The target is an ApeI dehydratase-like domain-containing protein from Sneathiella sp.: MQSTSEITWSASPTEPRLTIVRQDGDVIELAFMVTEDLFQLQGHFPGEPVLPGVAQVDWAVKFARRYLGMTGDIARLGQLKFSQLIVGGSHIGLNLDWQREAGRLHFSYHKGEEVCSSGFFELTSP

The starting design is a 63-residue minibinder: DEDFRLRNALRLIYELIERAFYRLFRRGEREISIDADFHRDGTVSLNVNGVDYVIDGNRIREV

Computed backbone of the complex, before any changes:
């Protein structure tokens, strides 16, 4: 018997639900929970949902463009480090620091005080 | 869009990164390090834990 509660139709989301913790100019801290319905968790890994590193890199750029108005072409991705897996159900902070004059975006993903991943992009503006 | 090259590069190395994540998790290794240079000719030079690759169009090859 179908419940009388509302039925919500949705596809698997391709982005987390973000909370802006703080924004100060070209620096922003975002927070989100890695919900197990996220598209990027599909197939990663049976019985142990993990946020893939490629999703972390893609989201850092996407959110920097969206929330910081970052412009320029990606010329380099440097010092990209993955040091802890981000598992489903985790509460994660994402720090983005766009050093506009240098053309460099620094990012880091955190679980509490522990860094899960970090790196930087160099952008061109010619 | 210039982000297309990043997304395309990430898509092409997706299984490499995914397999490295899984192996490192299973082995207890603590870090995967990646550097990439996006060249004007459309190619990407990639280093993953000290191993060099080149991405050219839809191909990735170890150098």
């Amino acid at each position: 018997m179908q419940s009388t509660s509302e039925i919500t139709w949705s596809a698997s989301p391709t982005e987390p639900r973000l909370t802006i913790v703080r924004q100060d100019g070209d620096v922003i801290e975002l927070a989100f929970m890695v919900t197990e319905d996220l598209f990027q968790l599909q197939g990663h890994f049976p019985g142990e949902p993990v946020l893939p590193g490629v999703a972390q890199v893609d989201w850092a750029v996407k959110f920097a463009r969206r929330y910081l108005g970052m412009t320029g072409d990606i010329a380099r991705l440097g010092q990209l480090k993955f040091s802890q897996l981000i598992v489903g159900g985790s509460h994660i902070g994402l720090n983005l620091d766009w050093q506009r004059e240098a053309g460099r975006l620094h990012f880091s993903y955190h679980k509490g005080e522990e860094v899960c991943s970090s790196g930087f992009f160099e952008l061109t503006s010619p | 869009d210039e982000d297309f090259r990043l997304r395309n590069a990430l898509r092409l190395i997706y299984e490499l990164i995914e397999r490295a994540f899984y192996r490192l998790f299973r082995r207890g290794e603590r870090e995967i390090s990646i550097d990439a240079d996006f060249h004007r000719d459309g190619t990407v030079s990639l280093n993953v834990n000290g191993v060099d690759y080149v991405i050219d169009g839809n191909r990735i090859r170890e150098v």

The site spans the target's helical residues around V54, an exposed stretch of backbone from A75 to F82, and loops bearing H44, F45 and L85. The binder lays its first helix across this surface and pairs its first strand with that backbone. Every structure here, and every gain, loss or tie, is estimated by computation rather than measured. Each round is compared with the best design so far, called the reference.

What does D3L/E18G/F38Y do in round 1? The binder's helix residue D3 forms a salt bridge with target R65, E18 rests against target F45, and strand residue F38 covers target I74 and A75.

Result: Predicted affinity falls. The salt bridge is gone, G18 loses touch with the target, and Y38 keeps A75 but not the backbone hydrogen bond to it. Glycine also tends to destabilize helices, though no single substitution can be blamed.

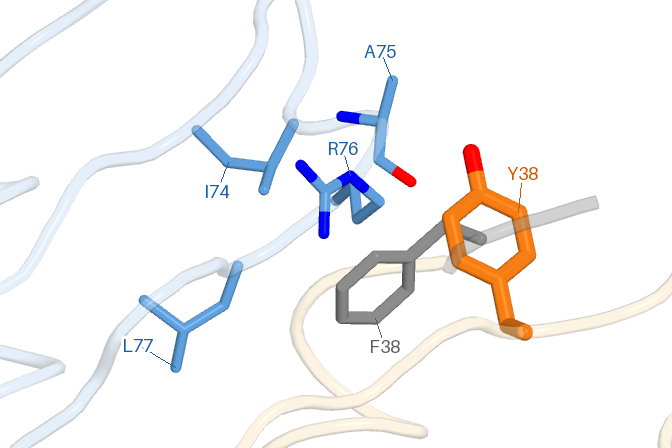
F38Y near target I74 to L77, with the old side chain gray, the new one orange and target residues blue. Each close-up shows one of several predicted models, with close polar atoms joined by dashes; the text goes by what most predictions agree on, which may be fewer bonds.

How does L10K/I32Q fare in round 2? Binder L10, in the helix, lies against target V54 and V57, while strand residue I32 meets target F82 through both side chain and backbone.

Result: The pair lowers predicted affinity. K10 finds no lasting partner, and Q32 retains only the backbone hydrogen bond. Binder I34 also slips off F82. Trading hydrophobic side chains for polar ones probably leaves these nonpolar surfaces poorly covered.

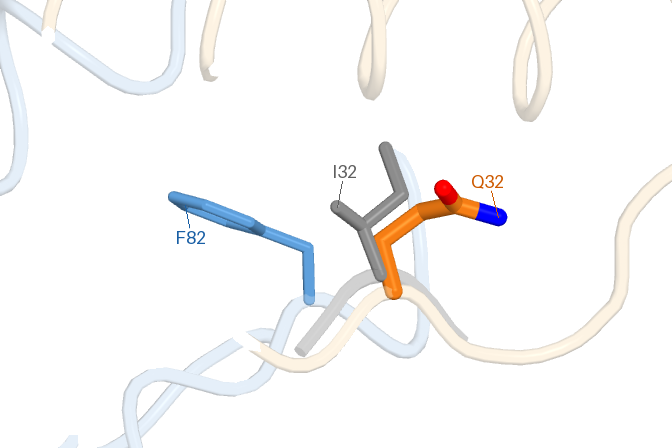
I32Q beside target F82.

Round 3 brings E2I/R30K: what follows? Binder E2, at the start of the helix, sits against the like-charged target D73, and loop residue R30 grazes target F82 and S83.

Result: Predicted affinity is about the same. I2 touches D73 and I74, and K30 only brushes F82. Removing the charge clash brings no evident benefit, perhaps because solvent screens charges at the rim.

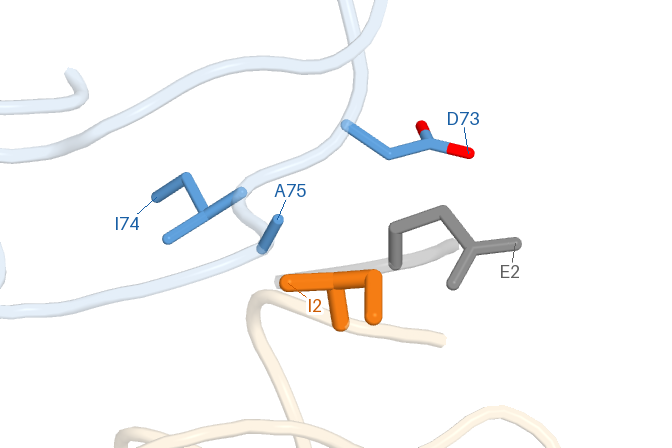
E2I near target D73, I74 and A75, with the old binder laid onto the new pose.

What comes of E2Y/Y14F/I34M in round 4? Binder E2 again adjoins target D73. Helix residue Y14 hydrogen-bonds to target H44 and touches V54, and strand residue I34 contacts target L80 and F82.

Result: There is little change in predicted affinity. Y2 stays by D73, and F14 gives up H44 to lie against G53, V54 and F82. M34 holds L80, backbone bond included, but not F82. The tyrosine hydroxyl seems dispensable here, and methionine a passable substitute for isoleucine.

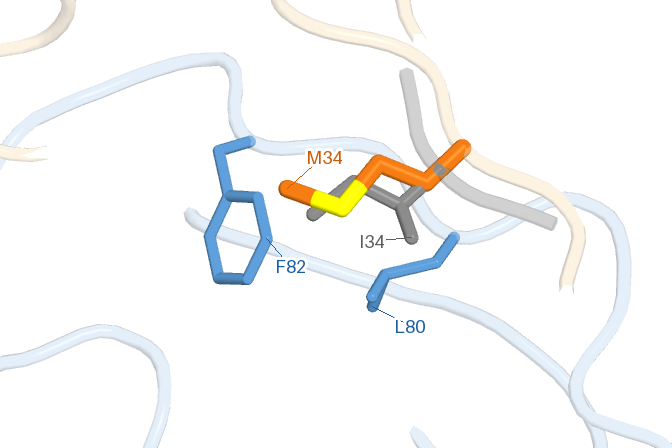
I34M with target L80 and F82.

And R5T/Y14L/E31S, in round 5? The binder's helix residue R5 skims target I74, Y14 engages target H44 and V54, and loop residue E31 makes a salt bridge with target K81.

Result: Predicted affinity drops. T5 is out of contact, L14 reaches only V54, and S31 touches K81 and S83 without a charge to offer. Binder S33 also loses its hydrogen bond to K81. Since phenylalanine was tolerated at 14, the missing ring may matter, as may the weakened hold on K81.

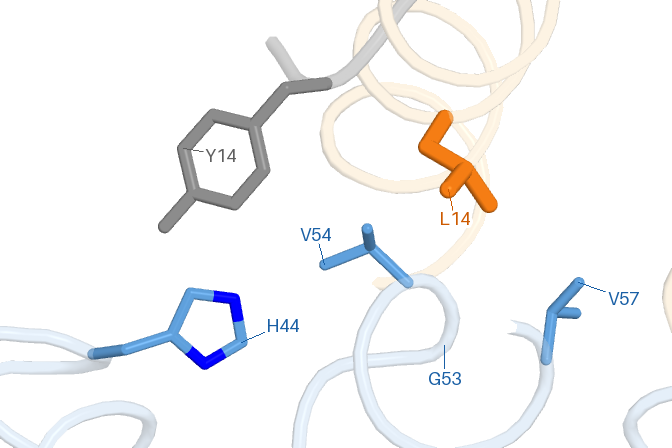
Y14L among target H44, G53, V54 and V57.

Where does E2Y/I32L lead in round 6? Binder E2 faces target D73, and I32 sits against target F82 while bonding to its backbone.

Result: Predicted affinity rises, and this design becomes the reference. Y2 now leans on target R65, while L32 preserves both kinds of contact with F82. Leucine may fit that ring better, as E2Y brought no gain in its earlier combination, but neither substitution is tested alone.

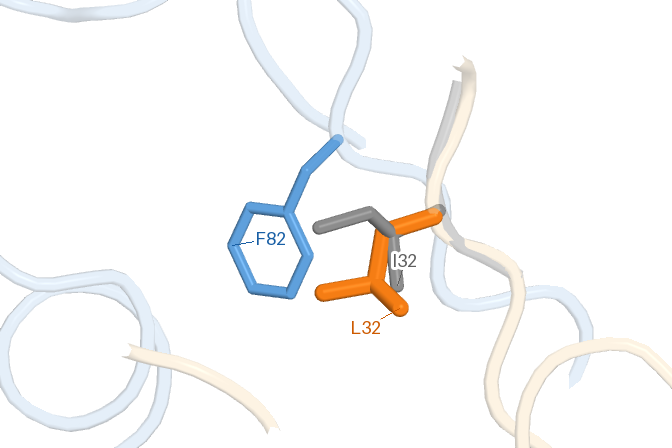
I32L next to target F82.

What happens with L10R/R23E/L24W in round 7? All lie in the binder's helix, where L10 touches target V54, V57 and D58, and neither R23 nor L24 has a regular partner on the target.

Result: The trio raises predicted affinity and is carried forward. R10 and E23 make no persistent contact, but W24 spreads over target F82, S83, Q84 and L85. Binder F21 gains F45 and V50, and F25 gains F45, while Y2 and D3 release R65. The broad tryptophan ring is the likeliest contributor, apparently in a set of changes that outweighs losing L10.

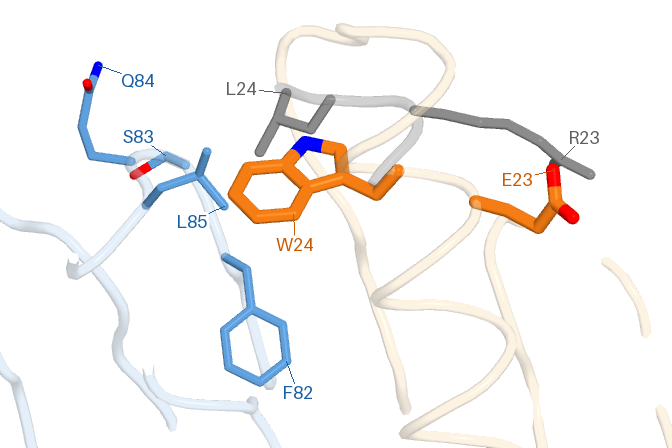
L24W and R23E, with target F82, S83, Q84 and L85.

In round 8, what is the effect of F25Y/F38Y? The binder's helix residue F25 contacts target F45, E48 and L85. F38 covers target I74 and A75 and bonds to the A75 backbone.

Result: Predicted affinity holds level, so the reference stays. Both tyrosines keep the old contacts, with Y25 adding a hydrogen bond to E48 and Y38 reaching R76. An exposed hydrogen bond may do little more than replace one with water. The tie also suggests that F38Y alone does not explain round 1.

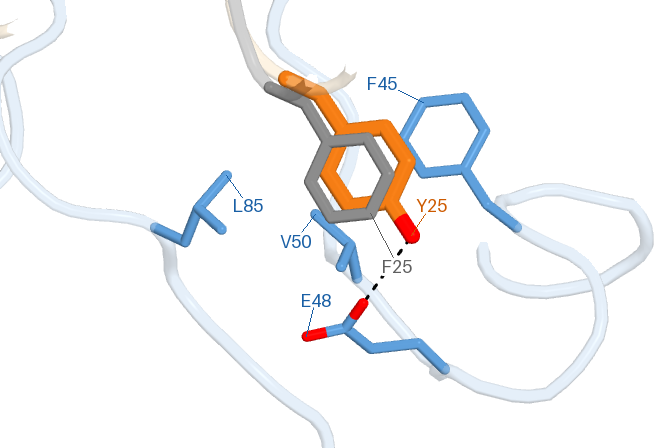
F25Y with target F45, E48, V50 and L85.

How does the design respond to Y22L/I34T in round 9? Binder Y22, in the helix, rests on target F45, and I34 meets target L80 through side chain and backbone.

Result: Predicted affinity falls sharply. L22 still touches F45 and T34 still engages L80 in both ways, so the contacts do not explain the loss. One possibility is that threonine puts a small, polar side chain where hydrophobic filling is needed.

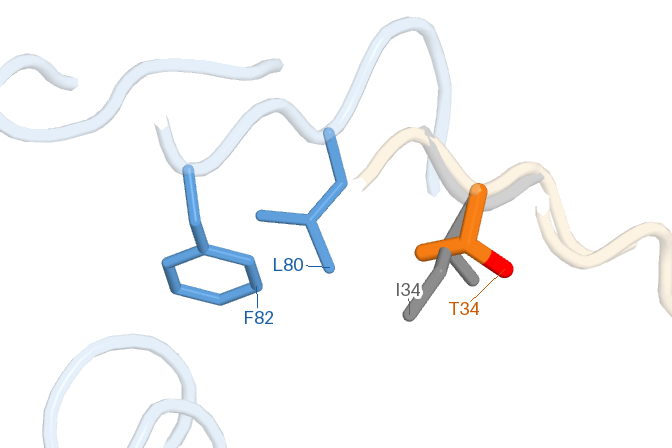
I34T near target L80 and F82.

Round 10 tries F21Y/F25I: with what outcome? Binder F21 nestles among target F45, V50, P52, G53 and F82, and F25, a helical turn away, touches F45, E48 and L85.

Result: Predicted affinity hardly moves. Y21 leaves F45 but hydrogen-bonds to the backbone of target L51, and I25 keeps only L85. Binder Y22 picks up target H44 as E18 lets go of it. New polar bonds may offset the reduced packing.

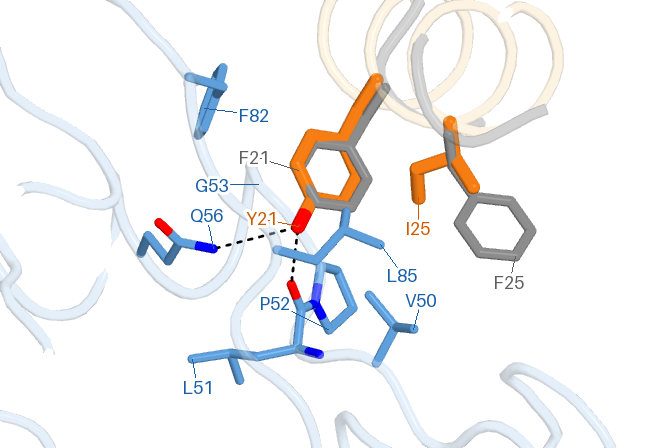
F21Y and F25I, with target V50, L51, P52, G53, Q56, F82 and L85.

What about L32F/I34T in round 11? On the binder's strand, L32 pairs with target F82 and I34 with target L80, each using side chain and backbone.

Result: A large fall in predicted affinity follows. Those contacts survive, but binder E31 and S33 lose their polar bonds to target K81. I34T is shared with the steep loss in round 9, which makes it the main suspect, although the bulkier F32 could also disturb the strand.

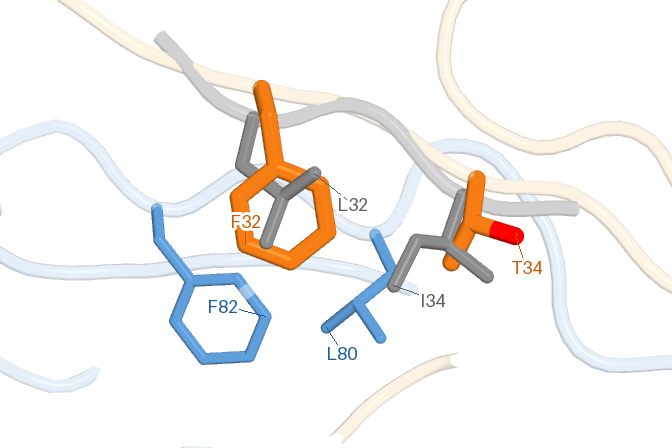
I34T and L32F opposite target L80 and F82.

What does round 12 show for F25M/S33Q/F38L? Binder F25 touches target F45, E48 and L85, strand residue S33 hydrogen-bonds to target K81, and F38 lies over I74 and A75.

Result: The design roughly ties the reference in predicted affinity. M25 contacts F45, V50 and L85, and L38 keeps A75 and its backbone bond. Q33 merely rests against K81, which also loses its salt bridge with binder E31. Neither aromatic ring, nor the polar grip on K81, appears essential.

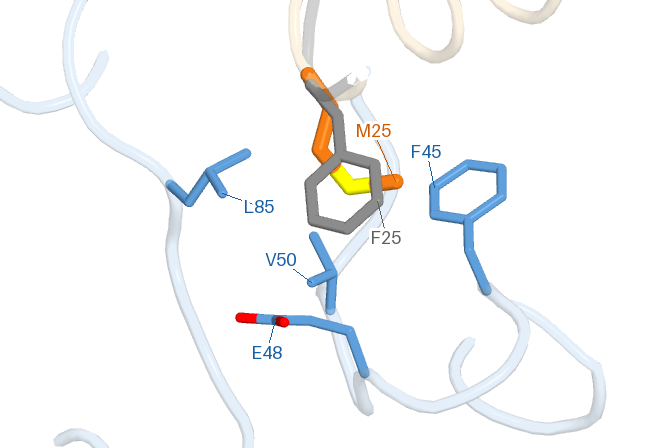
F25M amid target F45, E48, V50 and L85.

How does D37S/V44A play out in round 13? Binder D37, in the first strand, forms a salt bridge with target R76. Binder V44, in the second strand, makes no sustained contact with the target.

Result: Predicted affinity goes up, making this the new reference. S37 only skims A75 and R76, and A44 stays clear of the target. Binder R10 gains a hydrogen bond to the backbone of target I74. Smaller side chains may let the binder settle differently, with D35 still pairing with R76, but the cause is uncertain.

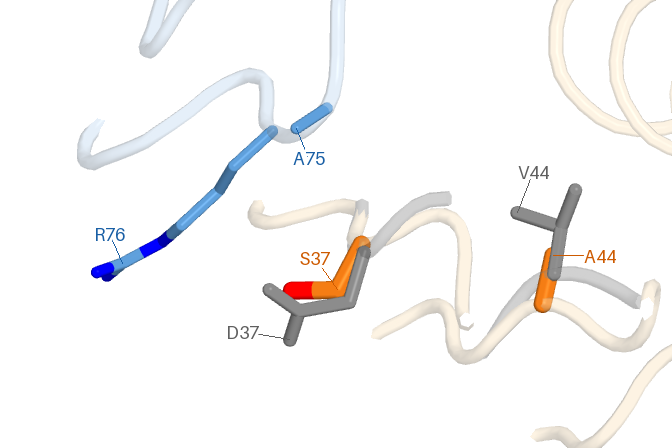
D37S and V44A, with target A75 and R76.

What do F25I/S33N bring in round 14? Binder F25 now sits against target F45, V50 and L85, and S33 hydrogen-bonds to target K81.

Result: Predicted affinity is essentially unchanged. I25 retains F45 and L85, N33 makes only glancing contact with L80 and K81, and binder E31 gains S83. Position 25 again seems to accept different hydrophobic shapes.

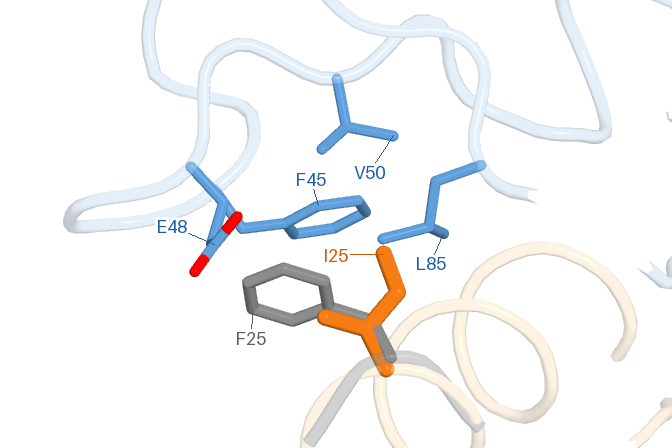
F25I beside target F45, E48, V50 and L85.

Round 15 takes up S33N/R40E: how does it compare? Binder S33 has its hydrogen bond to target K81, and loop residue R40 has no stable contact with the target.

Result: No clear shift appears in predicted affinity. N33 again just brushes L80 and K81, and E40 remains unengaged. The serine's bond probably contributes little, and reversing a charge away from the interface seems tolerated.

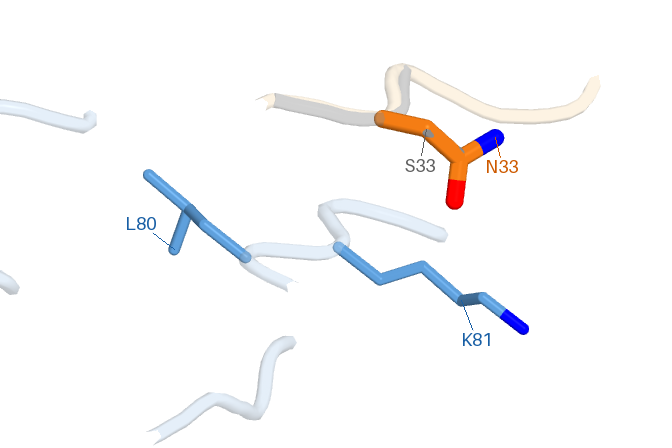
S33N near target L80 and K81.

What is the effect of S33W/I34Y in round 16? Binder S33 bonds to target K81, and its neighbor I34 meets target L80 through side chain and backbone.

Result: Predicted affinity falls steeply. W33 turns to Q79 and Y34 keeps both links to L80, while binder R10 loses its bond to I74. Tyrosine may be too bulky or too polar at 34, consistent with methionine being tolerated and threonine faring poorly, though W33 could share the blame.

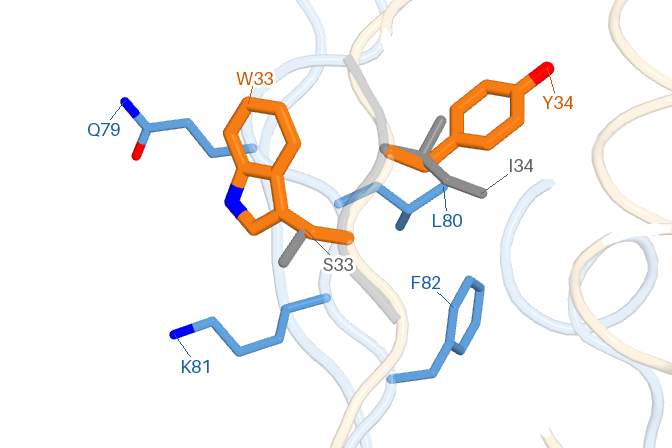
I34Y and S33W along target Q79, L80, K81 and F82.

The best design overall is the reference from round 13, which carries E2Y/L10R/R23E/L24W/I32L/D37S/V44A and has far higher predicted affinity than the start: DYDFRLRNARRLIYELIERAFYEWFRRGERELSIDASFHRDGTASLNVNGVDYVIDGNRIREV

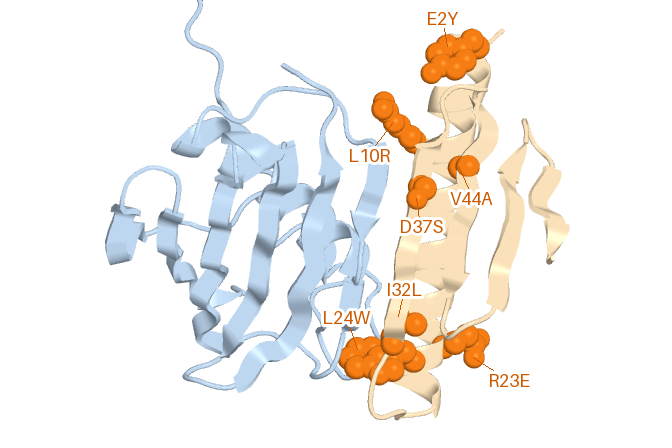
The whole final complex, with the target pale blue, the binder pale orange and side chains that differ from the start as orange spheres.

What does this target want from a binder? The predictions favor a strand whose positions 32, 34, 36 and 38 hydrogen-bond to the backbone of target F82, L80, L77 and A75. Medium-sized hydrophobic side chains suit its core: leucine at 32, and isoleucine or perhaps methionine at 34. On the helix, they favor aromatics at 14 and 21, tryptophan at 24 across target F82 to L85, and a nonpolar or aromatic residue at 25 against L85.

Binder E31 and D35 complement target K81 and R76, and R10 reaches the I74 backbone, but adding or removing polar bonds at the rim often leaves predicted affinity level. The predictions argue most strongly against threonine or tyrosine at 34, and more tentatively against glutamine at 32, leucine at 14 and glycine at 18. Because substitutions always come in groups, each of these preferences remains an inference.